Target, the bacterial energy transducer TonB: MRPPVQATVPAPPAPVPAAPAPAAVPMPQAPDPALEASYRDRIRQAVDAHKHYPRMARRLGVEGRVVLAFTLRADGRLAGVRVAESSGSELLDEAALQAVRDAAPFPPFPEGVGRERWDFTLPLYFALDS

Starting nanobody (VHH), numbered sequentially along the chain: QVQLVESGGGLVQAGGSLRLSCAASGAVSSLNNMTWFRQAPGKEREFVAAVDLRIGITTYLPSVKGRFTISRDNAKNTVYLQMSSLKPEDTAVYYCGGAVPDPRDPDKQKRYWGQGTQVTVSS

Predicted structure:
């Protein structure tokens, strides 16, 4: 058993080797799944950038994973956030909630997404590994 | 280097008590905190209790508050977890962790782990 490394959800996909110059591709007819995946990654990065390890949790060696559920509006405003799965520590859970609040407002949804609201589930990891 | 050895696990009926021990050896003066985690089969490891070895502040998983007490004996470099009013939900392998500061980054710590001790609470 090892404590989880302070790693966010899996890193962005590894760079895809450049294919030969692409031939004409079919025009997208609906929101591109890659567009939605790119936006999710931007949200993950923004939340992770605002994650701060609570001083008391560090002092006590408390580590864990918090799963958050939150909703964004199309203009990027946060409509709500809650803890979906607790880390077992109020210190870490509150720090995770605060990270989402501090990251708001997020970028507006990309054109072509077609949603007025978007529900996200995001794990945040708190680890003290060297 | 720090070595941690847990002991005191076993089989106990619901409502019973156990005391776990975690004996630290090696570079023990470097330890900032000692923690107990537990892991039940098929579940993620979960924090149980911790003590700050500098000033003695403690914290607990809410579901064990009032039933479990973490304490220490500095002369023996040992941390205890007194568990009472045990429930079947407390069944898990209990791991002791101890952390030292990372000399390269004061915001990080290197954690050492014990081998774990099984606690089984039957109804």
């Amino acid at each position: 058993m090892r404590p989880p490394v302070q790693a966010t959800v899996p890193a962005p996909p590894a760079p895809v080797p450049a294919a030969p110059a692409p031939a004409a591709v079919p025009m997208p007819q609906a929101p591109d799944p890659a567009l939605e995946a790119s936006y999710r990654d931007r949200i993950r990065q923004a939340v992770d950038a605002h994650k701060h390890y609570p001083r008391m949790a560090r002092r006590l060696g408390v580590e864990g994973r918090v799963v958050l559920a939150f909703t964004l509006r199309a203009d990027g405003r946060l409509a709500g956030v809650r803890v979906a799965e607790s880390s077992g520590s109020e210190l870490l859970d509150e720090a995770a909630l605060q990270a989402v609040r501090d990251a708001a407002p997020f970028p507006p949804f990309p054109e072509g997404v077609g949603r007025e609201r978007w529900d996200f589930t995001l794990p945040l990891y708190f680890a003290l590994d060297s | 280097q720090v070595q941690l050895v847990e002991s005191g696990g076993g089989l106990v009926q619901a409502g019973g008590s156990l005391r776990l021990s975690c004996a630290a050896s090696g570079a023990v003066s470097s330890l900032n905190n000692m923690t107990w985690f537990r892991q039940a089969p098929g579940k993620e490891r979960e924090f149980v209790a911790a003590v700050d070895l500098r000033i003695g502040i403690t914290t607990y998983l809410p579901s064990v508050k009032g039933r479990f007490t973490i304490s220490r004996d500095n002369a023996k470099n040992t941390v205890y977890l007194q568990m009472s009013s045990l429930k079947p939900e407390d069944t898990a392998v209990y791991y002791c962790g101890g952390a030292v500061p990372d000399p390269r980054d004061p915001d990080k710590q290197k954690r050492y782990w014990g081998q774990g001790t099984q606690v089984t609470v039957s109804s």

Every structure and binding outcome described here is a computational prediction, and none has been measured.

## Round 1: Q109E

Once Q109E is in the sequence, predicted affinity is far lower than for the starting design. The binder's Gln109, in CDR3, hydrogen-bonds to the backbone of target Arg58 and rests against Leu128, while its own backbone pairs with those of target Leu128 and Ser130. Glutamate has a similar shape but adds a charge and lacks the amide's hydrogen-bond donor, which may matter in this arrangement. The variant cannot be placed reliably on TonB, and the starting design remains the parent.

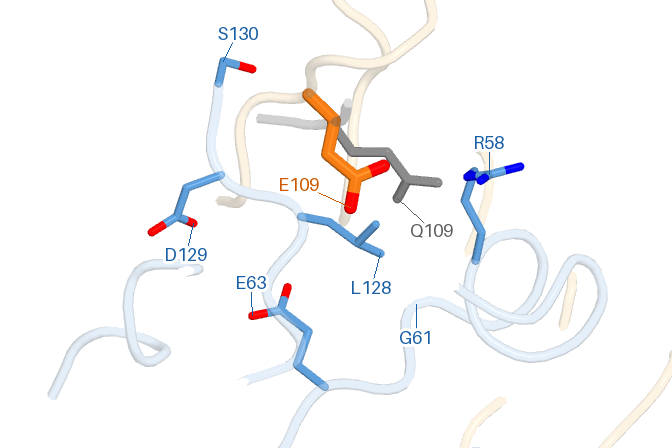
Q109E overlaid on the parent's pose near target Arg58, Leu128 and Ser130, with the old side chain gray, the new one orange and target residues blue. Throughout, dashed lines are the polar contacts of just the one model drawn; the description keeps to bonds found in a majority of the models.

## Round 2: A99T

Set against the parent, the A99T variant is predicted to bind tighter. Ala99 in CDR3 has no lasting contact with TonB, whereas threonine just reaches target Leu128. Elsewhere, binder Thr35 gains a hydrogen bond to the backbone of target Leu60, binder Asp102 lets go of target Ser130, and binder Asp107 stops leaning on target Arg58. The direct contact is so light that the benefit may come from the loops settling differently. A99T is carried forward.

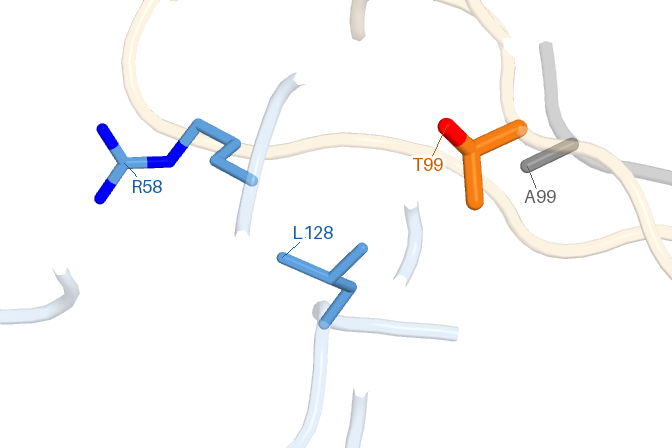
A99T beside target Arg58 and Leu128.

## Round 3: D52W

D52W is predicted to strongly disfavor complex formation. In the parent, Asp52 of CDR2 forms a salt bridge with target Arg59 and sits against Leu60. Tryptophan replaces that short acid with a large double ring, and no dependable binding pose emerges. Crowding against the target helix is a plausible cause. The parent stays.

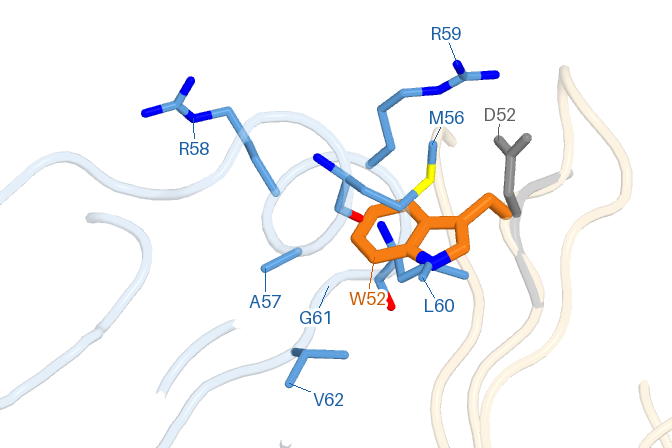
D52W overlaid on the parent's pose, alongside the target stretch from Met56 to Val62.

## Round 4: D52Y

The D52Y variant is expected to associate far less readily than the parent. Tyrosine has a hydroxyl for hydrogen bonding, but it too puts a rigid ring where binder Asp52 meets target Arg59 and Leu60. Again the model finds no convincing complex, which suggests that this position has little room for aromatics. The swap is dropped.

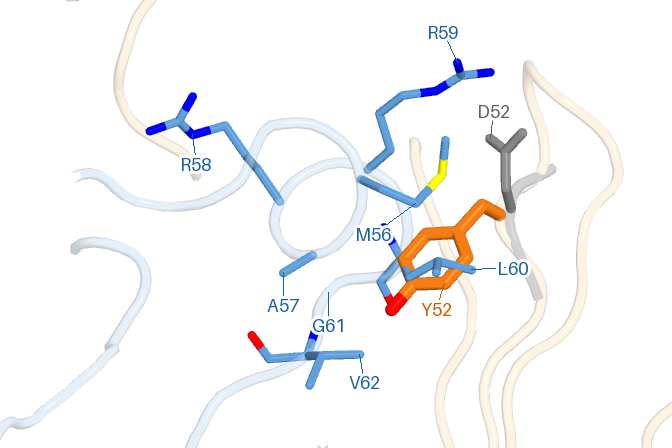
D52Y overlaid on the parent's pose, with target Arg59, Leu60 and their neighbors.

## Round 5: I55W+I57R+R111Q

Introducing I55W+I57R+R111Q sharply lowers the binder's computed affinity. In the parent's CDR2, Ile55 lies against target Arg59 and Ile57 against target Met56. In CDR3, Arg111 forms a salt bridge with target Glu63 and hydrogen-bonds to the backbone of target Gly61.

The swaps add bulk and positive charge next to an arginine-bearing helix, and remove the charge that pairs with Glu63. Any of these could hurt, and without a trustworthy pose or single swaps, their shares cannot be separated. None is kept.

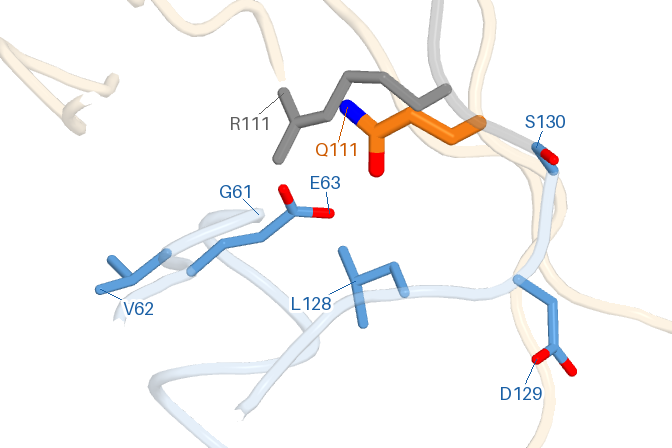
The R111Q swap near target Gly61, Glu63 and Asp129.

## Round 6: D52R

With D52R in the sequence, predicted affinity is lower. Binder Arg52 still touches target Arg59, but the salt bridge made by aspartate gives way to neighboring positive charges, and the contact with target Leu60 goes. Binder Ile55 and Ile57 also lose their hold on target Arg59 and Met56, respectively. Repulsion and the longer side chain probably push CDR2 away from the helix. The parent is unchanged.

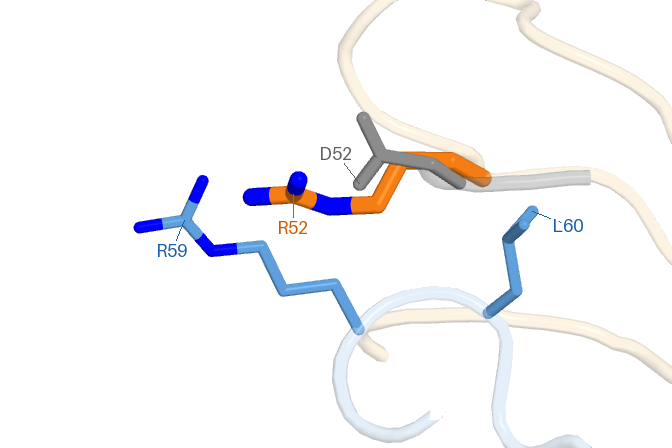
D52R next to target Arg59 and Leu60.

## Round 7: Q109E

Compared with the parent, which now carries A99T, the Q109E variant binds tighter in the model. Here binder Gln109 touches target Arg58, hydrogen-bonds to its backbone, and makes a backbone pairing with target Asp129. Glu109 gives up those hydrogen bonds for a salt bridge with Arg58, nestling against both that residue and target Leu128.

The same swap is heavily penalized in round 1, and the two parents differ only by A99T. Threonine seems to reposition CDR3 so that an acid at 109 can make use of the arginine's charge. A swap's value can therefore depend on its background. Q109E joins A99T in the parent.

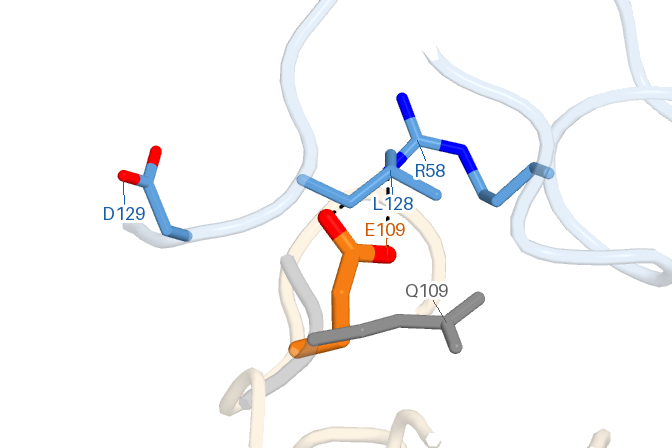
Q109E with target Arg58, Leu128 and Asp129.

## Round 8: A50T+P106D+D107N

By the prediction, A50T+P106D+D107N heavily disfavors complex formation. The parent's Ala50, in CDR2, sits against target Leu60. In CDR3, Pro106 grazes target Arg58, and Asp107 hydrogen-bonds to that arginine through its backbone. Threonine might crowd the leucine, losing proline might loosen the loop, and asparagine removes a charge near Arg58. The variant has no reliable pose to tell these possibilities apart, and it is set aside.

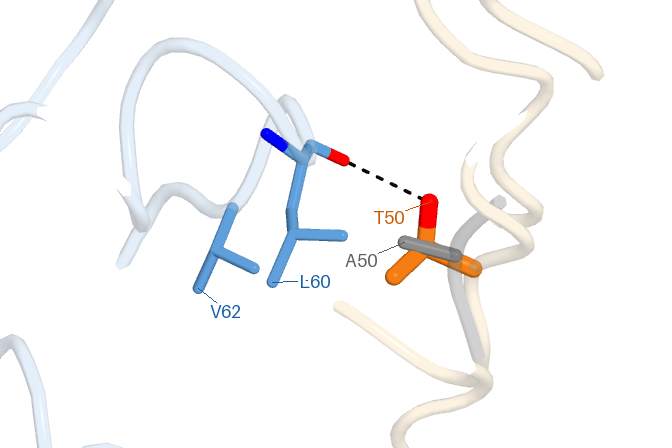
The A50T swap beside target Leu60 and Val62.

## Round 9: R54K

The R54K variant is predicted to associate about as readily as the parent. Neither arginine nor lysine at this CDR2 position keeps a steady contact with TonB, and the charge is conserved, so the interface probably has little to respond to. The parent retains Arg54.

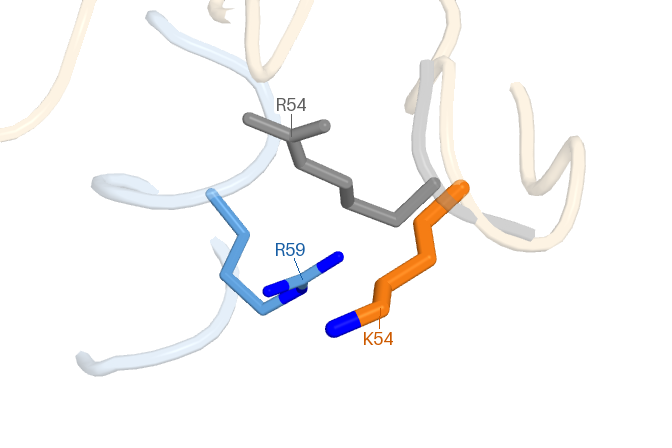
R54K with target Arg59.

## Round 10: V28T+N32Q+R54K

Introducing V28T+N32Q+R54K leaves modelled affinity roughly where it is. In CDR1, Asn32 only brushes target Arg59, and the longer glutamine makes fuller contact with it. Binder positions 28 and 54 have no consistent target partner before or after. The added contact brings no evident net benefit, and the set is not adopted.

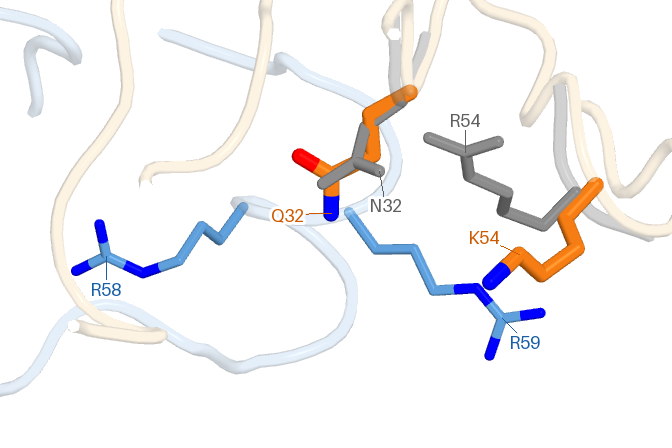
N32Q+R54K near target Arg58 and Arg59.

## Round 11: V28T

Once V28T alone is in the sequence, predicted affinity is essentially unchanged. Valine and threonine have similar shapes, and neither engages TonB from this spot in CDR1. Binder Arg54 comes close to the like-charged target Arg59 in this model, with no apparent overall cost. The parent stands.

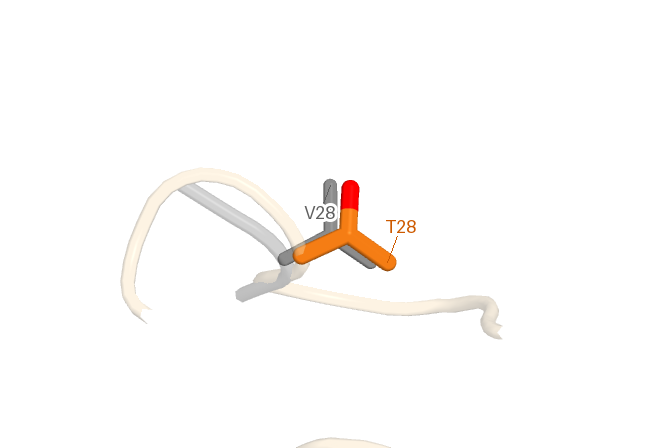
V28T, with no target residue near enough to be drawn.

## Round 12: N33V+V51T+I55T

Relative to the parent, the N33V+V51T+I55T variant is predicted to bind much more weakly. Asn33 in CDR1 hydrogen-bonds to the backbone of target Arg59 and fits against both Arg59 and Leu60. In CDR2, Val51 and Ile55 make only glancing contact with target Leu60 and Arg59, respectively.

A valine side chain cannot supply asparagine's hydrogen bond, which makes N33V a reasonable suspect. However, it is never tested alone, and the variant yields no credible complex. All three swaps are discarded.

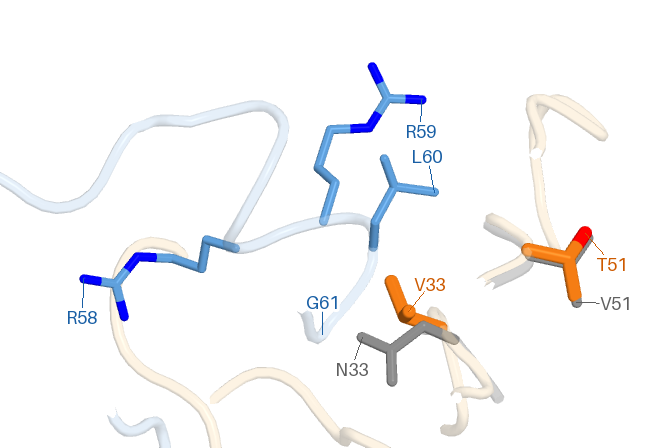
N33V+V51T overlaid on the parent's pose, by the target stretch from Arg58 to Gly61.

## Round 13: R111M

R111M is expected to disfavor complex formation by a wide margin. Binder Arg111 pairs with target Glu63, hydrogen-bonds to the backbone of target Gly61 and lies against target Asp129. Methionine is also long and flexible but has no charged, hydrogen-donating tip, and the model no longer settles on a binding mode. This single swap points to arginine's polar interactions as the important part. The parent keeps Arg111.

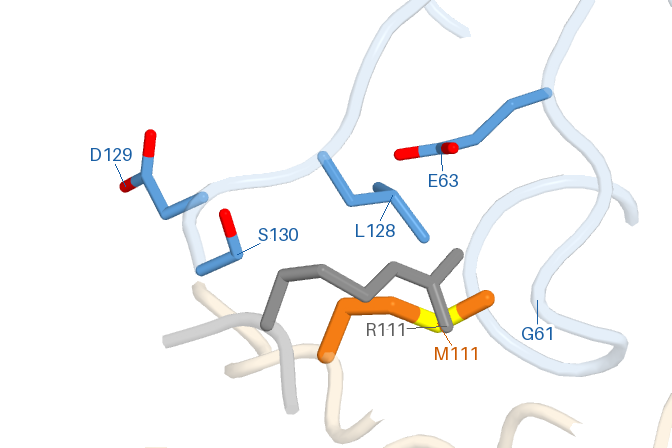
R111M among target Gly61, Glu63 and Asp129.

## Round 14: T99S+K110R+R111L

Introducing T99S+K110R+R111L greatly lowers predicted affinity. In the parent's CDR3, Thr99 now rests against target Leu128, Lys110 has no stable partner, and Arg111 holds target Gly61 and Glu63. The variant's placement is too uncertain to read contacts from. Leucine lacks the same polar groups as methionine, so R111L may be enough to explain the drop, though losing the methyl group of Thr99 could add to it. The parent stays.

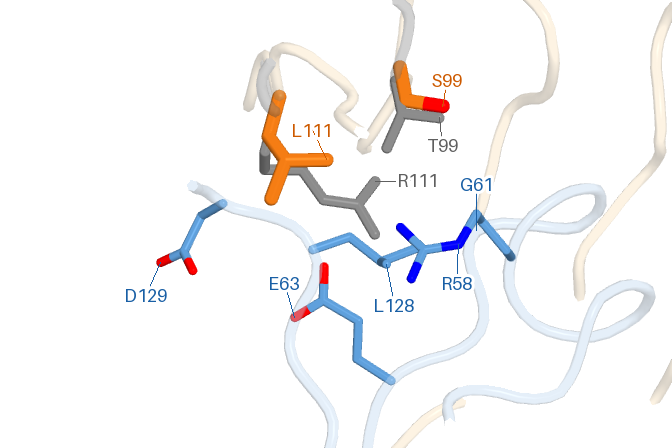
T99S+R111L overlaid on the parent's pose, near target Gly61, Glu63 and Leu128.

## Round 15: M34I+D52A+R54K

With M34I+D52A+R54K in the sequence, predicted affinity is higher. Binder position 52 loses its salt bridge with target Arg59, and the new alanine tucks against target Leu60. Positions 34 in CDR1 and 54 in CDR2 have no steady contact with TonB in either form. Nearby, binder Asn33 gains a hydrogen bond to the backbone of target Arg58, binder Thr35 meets target Gly61, and binder Ile55 meets target Met56.

A small residue at 52 may let these loops close in on the helix, which would fit the losses with tryptophan, tyrosine and arginine. R54K alone is neutral in round 9, but M34I could reshape CDR1 from within, so D52A cannot take sole credit. All three swaps are carried forward.

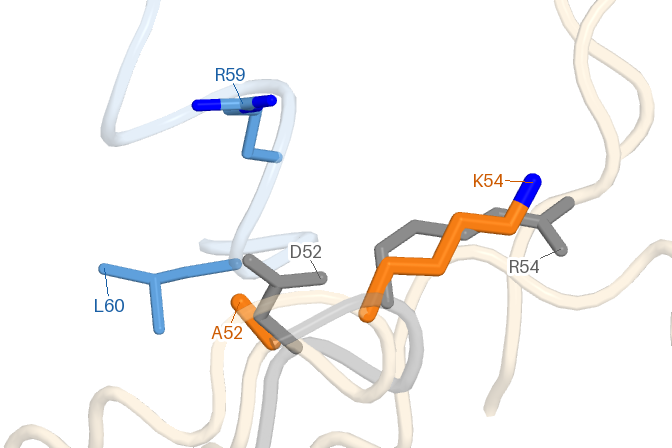
D52A+R54K with target Arg59 and Leu60.

## What TonB wants from a binder

The best design overall carries M34I+D52A+R54K+A99T+Q109E. It has a confidently modelled interface and is predicted to bind far better than the starting nanobody.

Final sequence: QVQLVESGGGLVQAGGSLRLSCAASGAVSSLNNITWFRQAPGKEREFVAAVALKIGITTYLPSVKGRFTISRDNAKNTVYLQMSSLKPEDTAVYYCGGTVPDPRDPDKEKRYWGQGTQVTVSS

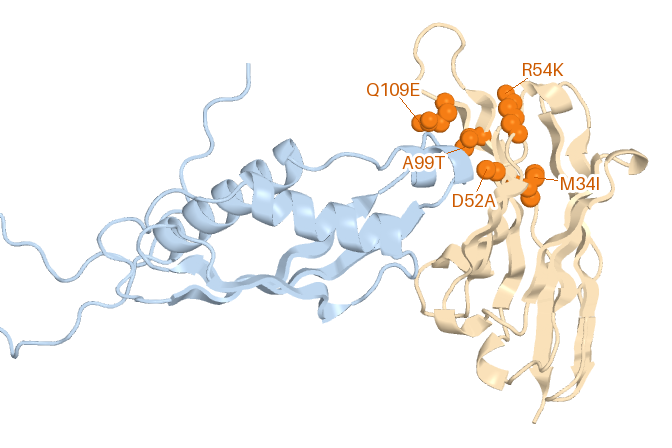
The whole final complex, with TonB pale blue, the binder pale orange and the side chains that differ from the start as orange spheres.

The predictions favor a binder that wraps the target's helical Met56, Arg58, Arg59 and Leu60, while CDR3 reaches the tail from Leu128 to Ser130. Around target Leu60 they favor small side chains, as in binder Ala50, Ala52 and Thr59, with hydrophobic Ile55 and Ile57 covering target Met56. Short polar residues in CDR1, Asn33 and Thr35, hydrogen-bond to the target backbone.

In CDR3, the models prefer arginine at 111 for target Glu63 and Gly61, threonine at 99 beside target Leu128, and, with that threonine present, glutamate at 109 for target Arg58. The framework also takes part, although no round tests it: binder Glu44 pairs with target Arg65, Phe37 and Phe47 cover target Glu63 and Val62, and Leu61 and Pro62 meet target Gly88.

The predictions argue against aromatic or positively charged residues at binder position 52 and uncharged replacements for Arg111. Swaps at binder Asn33, Ala50, Ile55, Ile57, Pro106 and Asp107 also call for caution, though the evidence there comes only from combined swaps. Conservative changes at binder positions 28, 32 and 54 appear tolerated but offer no predicted gain.